Student: Which surface of the target does this binder cover?

Tutor: It covers a patch of strands and adjoining loops on elongation factor 1-beta from Thermoprotei, where aromatic side chains lie among charged ones. All structures and outcomes here are computed predictions, untested by experiment.

Student: The target sequence is: MAQVLVVLKVYPKDVMENLEPLVKKIEKALPQEKYKIAKWEPLDIAFGYKALMLYVTMPEETEGGTEELEEVIRGVDEVDNVEVEYITRLAF

The starting minibinder, 85 residues long, is: SNPLLELMRKLARVLRVVRNRKAIKLLSERFLVRLKEVEKVMGGLYGDVINEARRLAKRIVGGSDEAKREFIRLYERFRRRVRNQ

The first candidate combines K10W in helix 1 with R34M in helix 2. Binder Lys10 touches target Ala46 and Phe47, and binder Arg34 also meets Phe47. What happens?

Tutor: It scores far below the start, which remains the working design. Both replacements keep the same partners, so the contacts don't explain the drop, and neither change can be blamed alone.

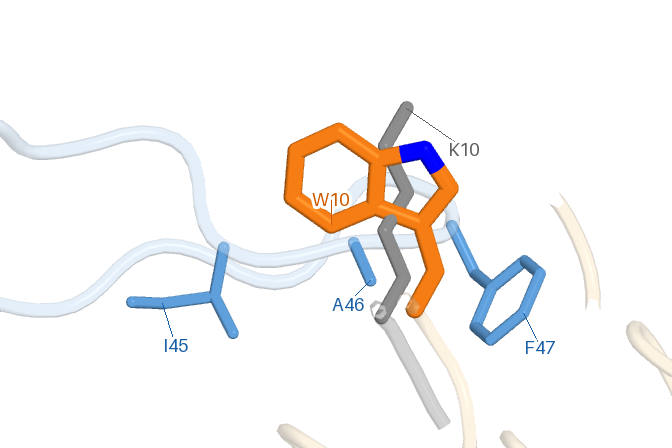
K10W beside target Ile45, Ala46 and Phe47, with the old side chain gray, the new one orange and the target blue. Throughout, dashed lines are the polar contacts of just the one model drawn; some don't hold up in repeat predictions, and the text doesn't count them.

Student: What about L7D? Leu7, in binder helix 1, rests against target Phe47.

Tutor: That is computed to be favorable, and Asp7 enters the working design. It still touches Phe47. Perhaps its negative charge suits the start of a helix rich in positive residues.

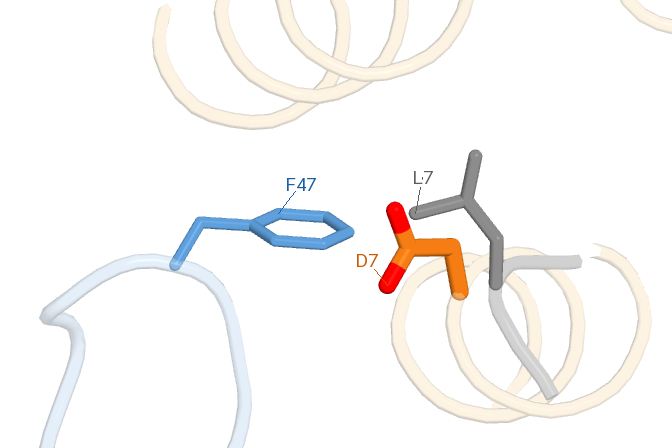
L7D beside target Phe47.

Student: And L11V? Binder Leu11, a turn further along, also contacts target Phe47.

Tutor: It scores below the working design. Valine keeps that contact, and others appear, including a salt bridge from binder Lys22 to target Asp14. The shorter, branched side chain may nevertheless fit the ring or the helix less well.

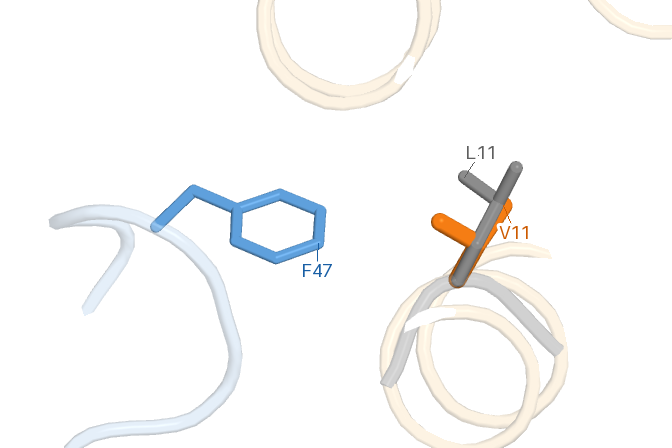
L11V near target Phe47.

Student: R34P replaces the helix 2 arginine lying against target Phe47. How does it fare?

Tutor: The change is computed to be unfavorable. Pro34 has no lasting target contact, and binder Asp7 loses Phe47 too. Proline probably disturbs the helix.

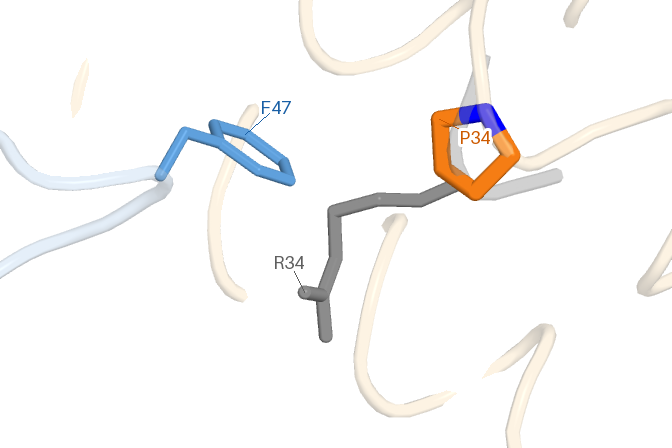
R34P with target Phe47.

Student: Binder Phe31, also in helix 2, meets target Phe47. What does F31I do?

Tutor: This candidate scores far below the working design. Ile31 still reaches Phe47, and binder Lys22 gains a salt bridge to target Asp14. Isoleucine likely cannot reproduce the fit between two aromatic rings.

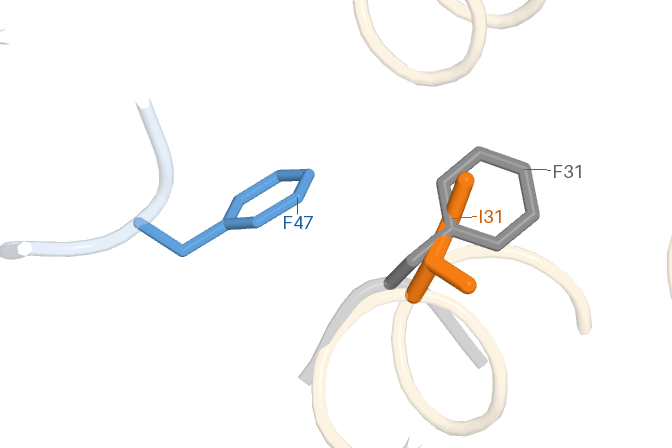
F31I next to target Phe47.

Student: How about K10V, changing only the binder lysine that touches target Ala46 and Phe47?

Tutor: It is computed to be strongly unfavorable, and the binder can no longer be placed reliably. Lysine's long chain may cover that surface, and support the helix, better than valine does.

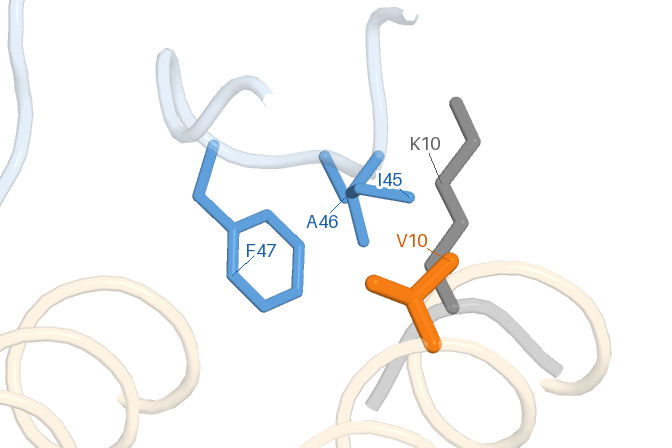
K10V with target Ile45, Ala46 and Phe47.

Student: And F31D, putting aspartate where the binder's ring meets target Phe47?

Tutor: That scores far below the working design, with no dependable binding arrangement. Together with isoleucine, it suggests that this position needs a large aromatic surface.

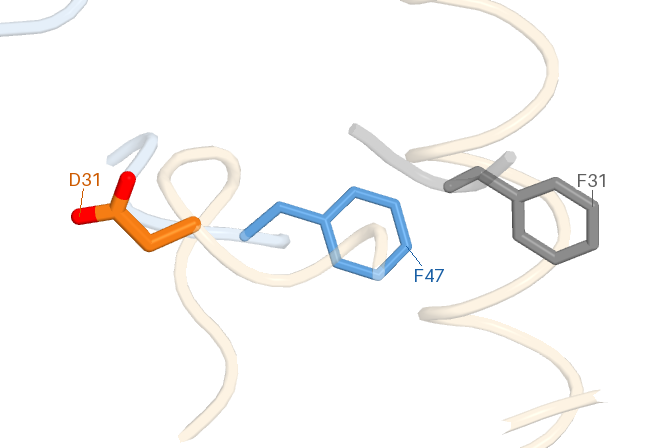
F31D, overlaid on the earlier design's pose, beside target Phe47.

Student: Arg30, in binder helix 2, leans on target Phe47 and hydrogen-bonds to its backbone. What comes of R30Y?

Tutor: It is computed to be very unfavorable. Tyrosine keeps the contact but loses the hydrogen bond, which probably helps hold this target loop in position.

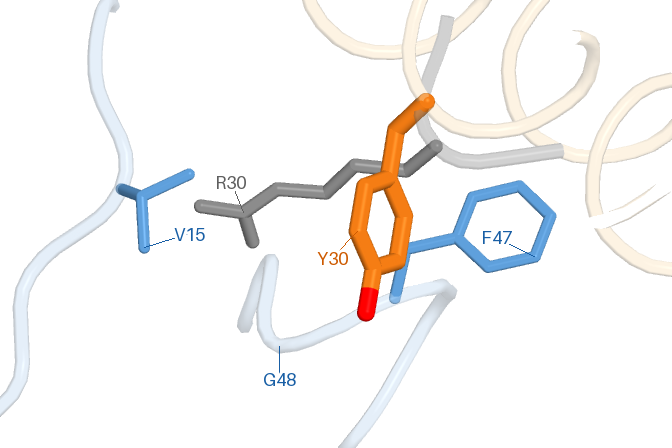
R30Y among target Val15, Phe47 and Gly48.

Student: Take R13F with A57V. Binder Arg13, in helix 1, touches target Ile45 and sits near the similarly charged target Lys9. Binder Ala57, in helix 3, has no regular target partner.

Tutor: The pair scores about level with the working design and is not kept. Phe13 contacts target Tyr11 and Ile45, while Val57 stays out of the interface. Removing the charge and adding a contact brings no net gain in this combination.

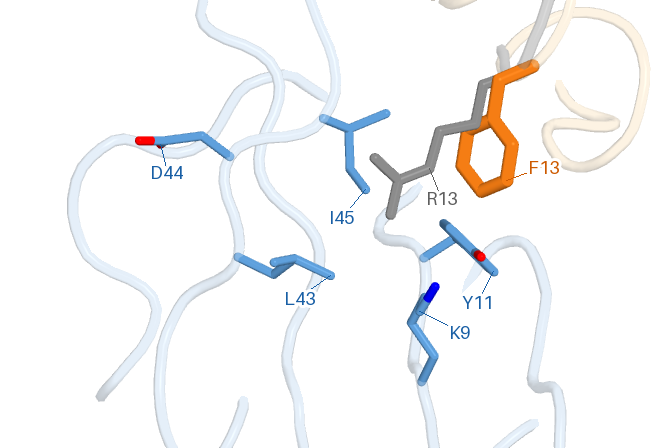
R13F with target Lys9, Tyr11 and Ile45.

Student: Binder Val18, in the loop between helices 1 and 2, sits against target Tyr49. What about V18T?

Tutor: It scores far below the working design, and the binder's placement becomes uncertain. Threonine has nearly valine's shape, so the likely cost is a hydroxyl without a good partner where a methyl group was.

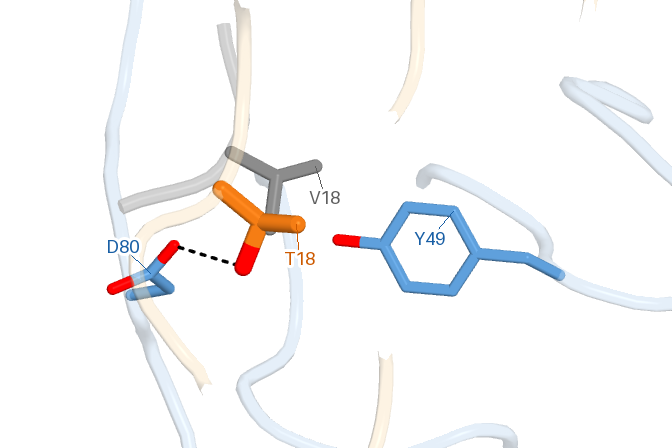
V18T near target Tyr49 and Asp80.

Student: Now R13H with R19K. Binder Arg13 touches target Ile45 near Lys9, while Arg19, in the binder's loop, touches target Asn81 and makes a backbone hydrogen bond to Asp80.

Tutor: Together they are computed to be favorable, and both join Asp7 in the working design. His13 keeps Ile45, and Lys19 keeps the bond to Asp80 without the Asn81 contact. Less repulsion from Lys9 might contribute, but the phenylalanine candidate also removed that charge without gaining, and neither change is isolated here.

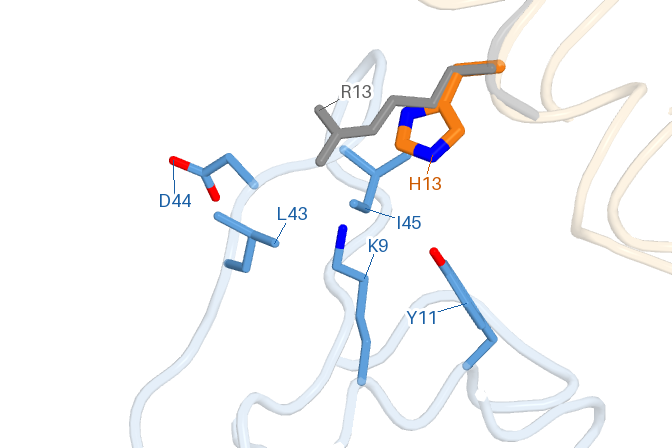
R13H with target Lys9, Tyr11 and Ile45.

Student: Binder Asp7 and Arg34 both touch target Phe47. How do D7L and R34Q do together?

Tutor: They score below the working design. Both new residues still meet Phe47. The result agrees with the earlier preference for aspartate over leucine, though glutamine's share is unknown.

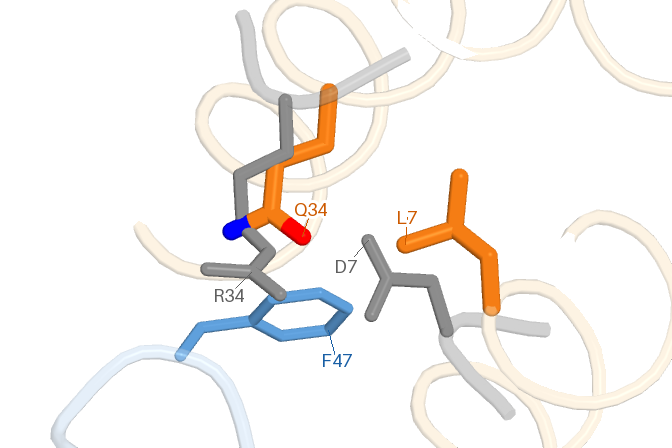
D7L and R34Q around target Phe47.

Student: What if H13G removes the binder side chain resting on target Ile45?

Tutor: That is computed to be unfavorable. Glycine makes no consistent target contact, and its flexibility may also loosen helix 1.

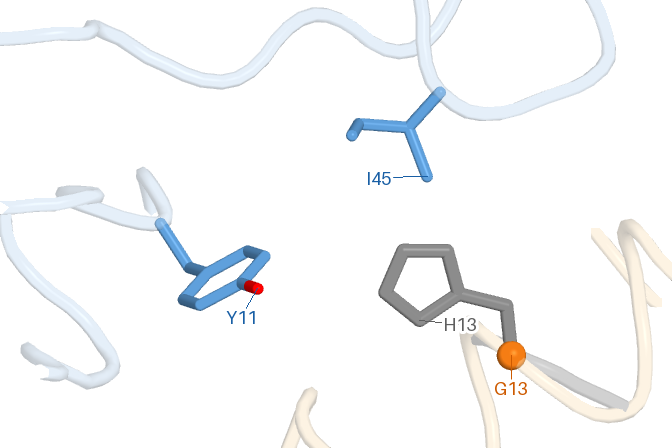
H13G near target Tyr11 and Ile45.

Student: And D7S with K10E? Both original binder residues contact target Phe47, and the lysine also reaches Ala46.

Tutor: The candidate scores below the working design. Ser7 only grazes Phe47, while Glu10 retains both partners. Either the thinner contact or the reversed charge could be responsible.

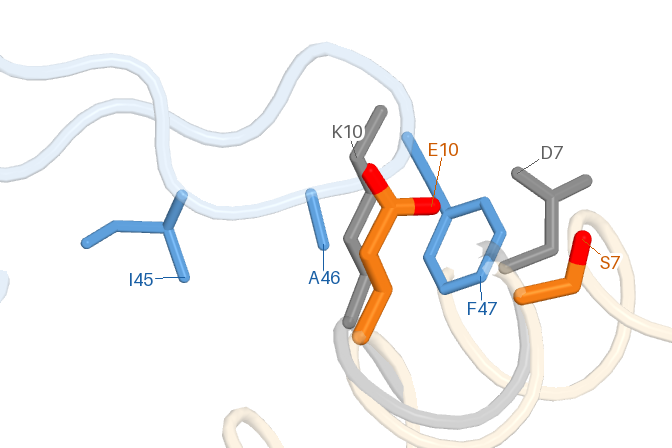
K10E and D7S beside target Ile45, Ala46 and Phe47.

Student: Consider D7V with V18N, where binder Asp7 meets target Phe47 and binder Val18 meets target Tyr49.

Tutor: This pair is computed to be unfavorable. Val7 keeps Phe47, and Asn18 hydrogen-bonds to target Tyr49 and the backbone of Pro12 and Lys13. Binder Asn20 trades its backbone bond to target Asp80 for bonds to Lys13 and Asp14, and binder Val17 loses its backbone bond to target Asn81. The new bonds may not repay the lost ones, though removing Asp7 could also matter.

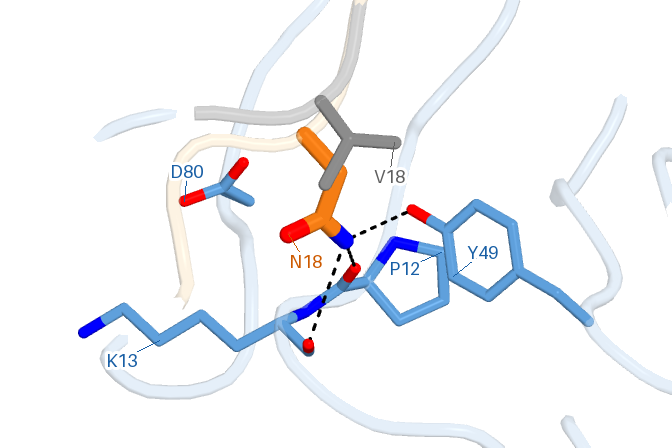
V18N among target Pro12, Lys13, Tyr49 and Asp80.

Student: Ala23, in binder helix 2, just brushes target Lys13. What does A23L give?

Tutor: It scores above the working design and is carried forward. Leu23 lies against target Lys13, Asp14 and Tyr49, probably filling space that alanine leaves open. Elsewhere, binder His13 gains a hydrogen bond to target Tyr11, and binder Asn20 loses its contact with target Lys13.

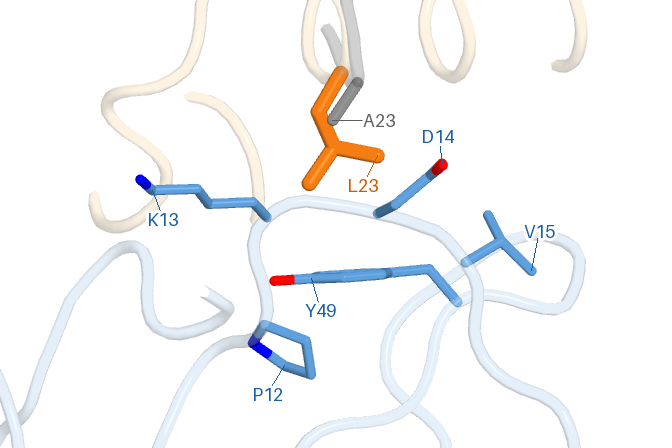
A23L with target Lys13, Asp14 and Tyr49.

Student: What about H13D with L23E? Binder His13 engages target Tyr11 and Ile45, and binder Leu23 covers target Lys13, Asp14 and Tyr49.

Tutor: The combination is computed to be strongly unfavorable. Asp13 loses both partners, while Glu23 loses Lys13 and brings its negative charge close to Asp14. Lost contacts and repulsion plausibly both contribute.

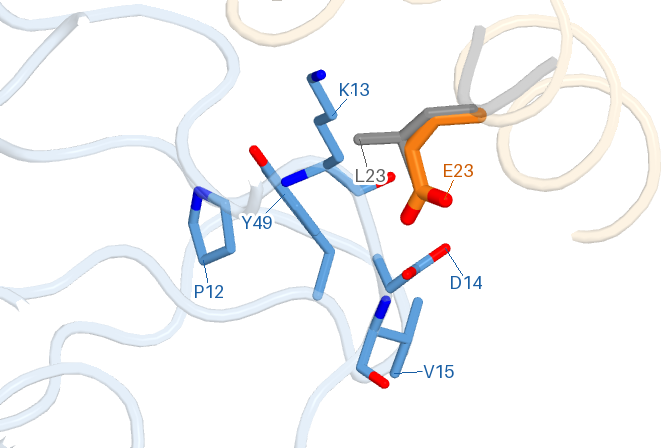
L23E with target Lys13, Asp14 and Tyr49.

Student: And H13V with L26H? Binder His13 bonds to target Tyr11 and touches Ile45, while Leu26, in binder helix 2, skims target Asp14 and Val15.

Tutor: It scores about the same, so the working design stands. Val13 only brushes Ile45, and His26 lightly meets Val15. Binder Lys19 gains target Asn81, while binder Leu27 loses target Phe47. The histidine's bond to Tyr11 appears dispensable, at least in this pairing.

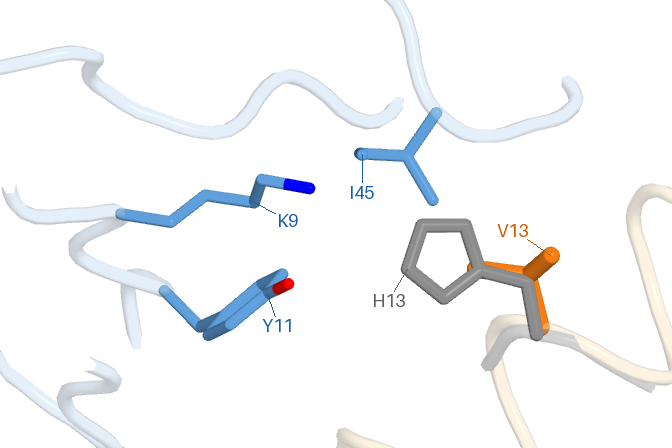
H13V near target Lys9, Tyr11 and Ile45.

Student: Which design comes out best overall?

Tutor: The one carrying L7D, R13H, R19K and A23L. It scores far above the start, and its interface is predicted with confidence. Its sequence is: SNPLLEDMRKLAHVLRVVKNRKLIKLLSERFLVRLKEVEKVMGGLYGDVINEARRLAKRIVGGSDEAKREFIRLYERFRRRVRNQ

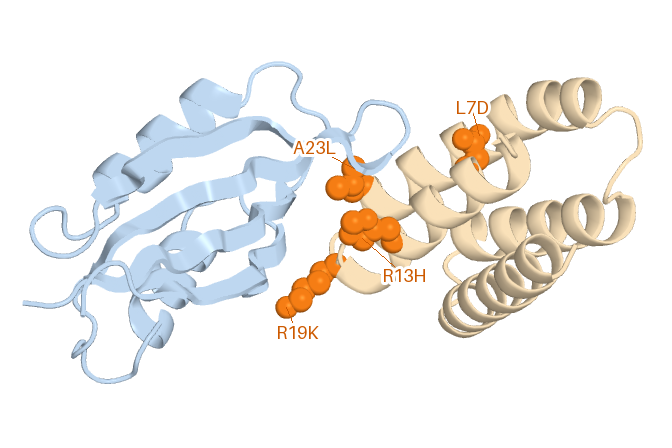
The whole final complex, with the target pale blue, the binder pale orange and side chains that differ from the start as orange spheres.

Student: So what does this target want from a binder?

Tutor: The predictions favor surrounding target Phe47 with binder Asp7, Lys10, Leu11, Leu27, Arg30, Phe31 and Arg34. Single changes support aspartate at 7, long lysine at 10, leucine at 11, an aromatic ring at 31, and an arginine at 30 that bonds to the target backbone.

They also favor nonpolar binder Val18 and Leu23 against target Tyr49, with backbone hydrogen bonds from binder Val17 to target Asn81 and from binder Lys19 and Asn20 to target Asp80. Histidine suits binder position 13, beside target Tyr11 and Ile45, though that site seems more tolerant.

The predictions argue against proline or glycine at the helical contacts examined, valine or isoleucine replacing larger residues around target Phe47, polar residues at binder position 18, and probably a negative charge facing target Asp14.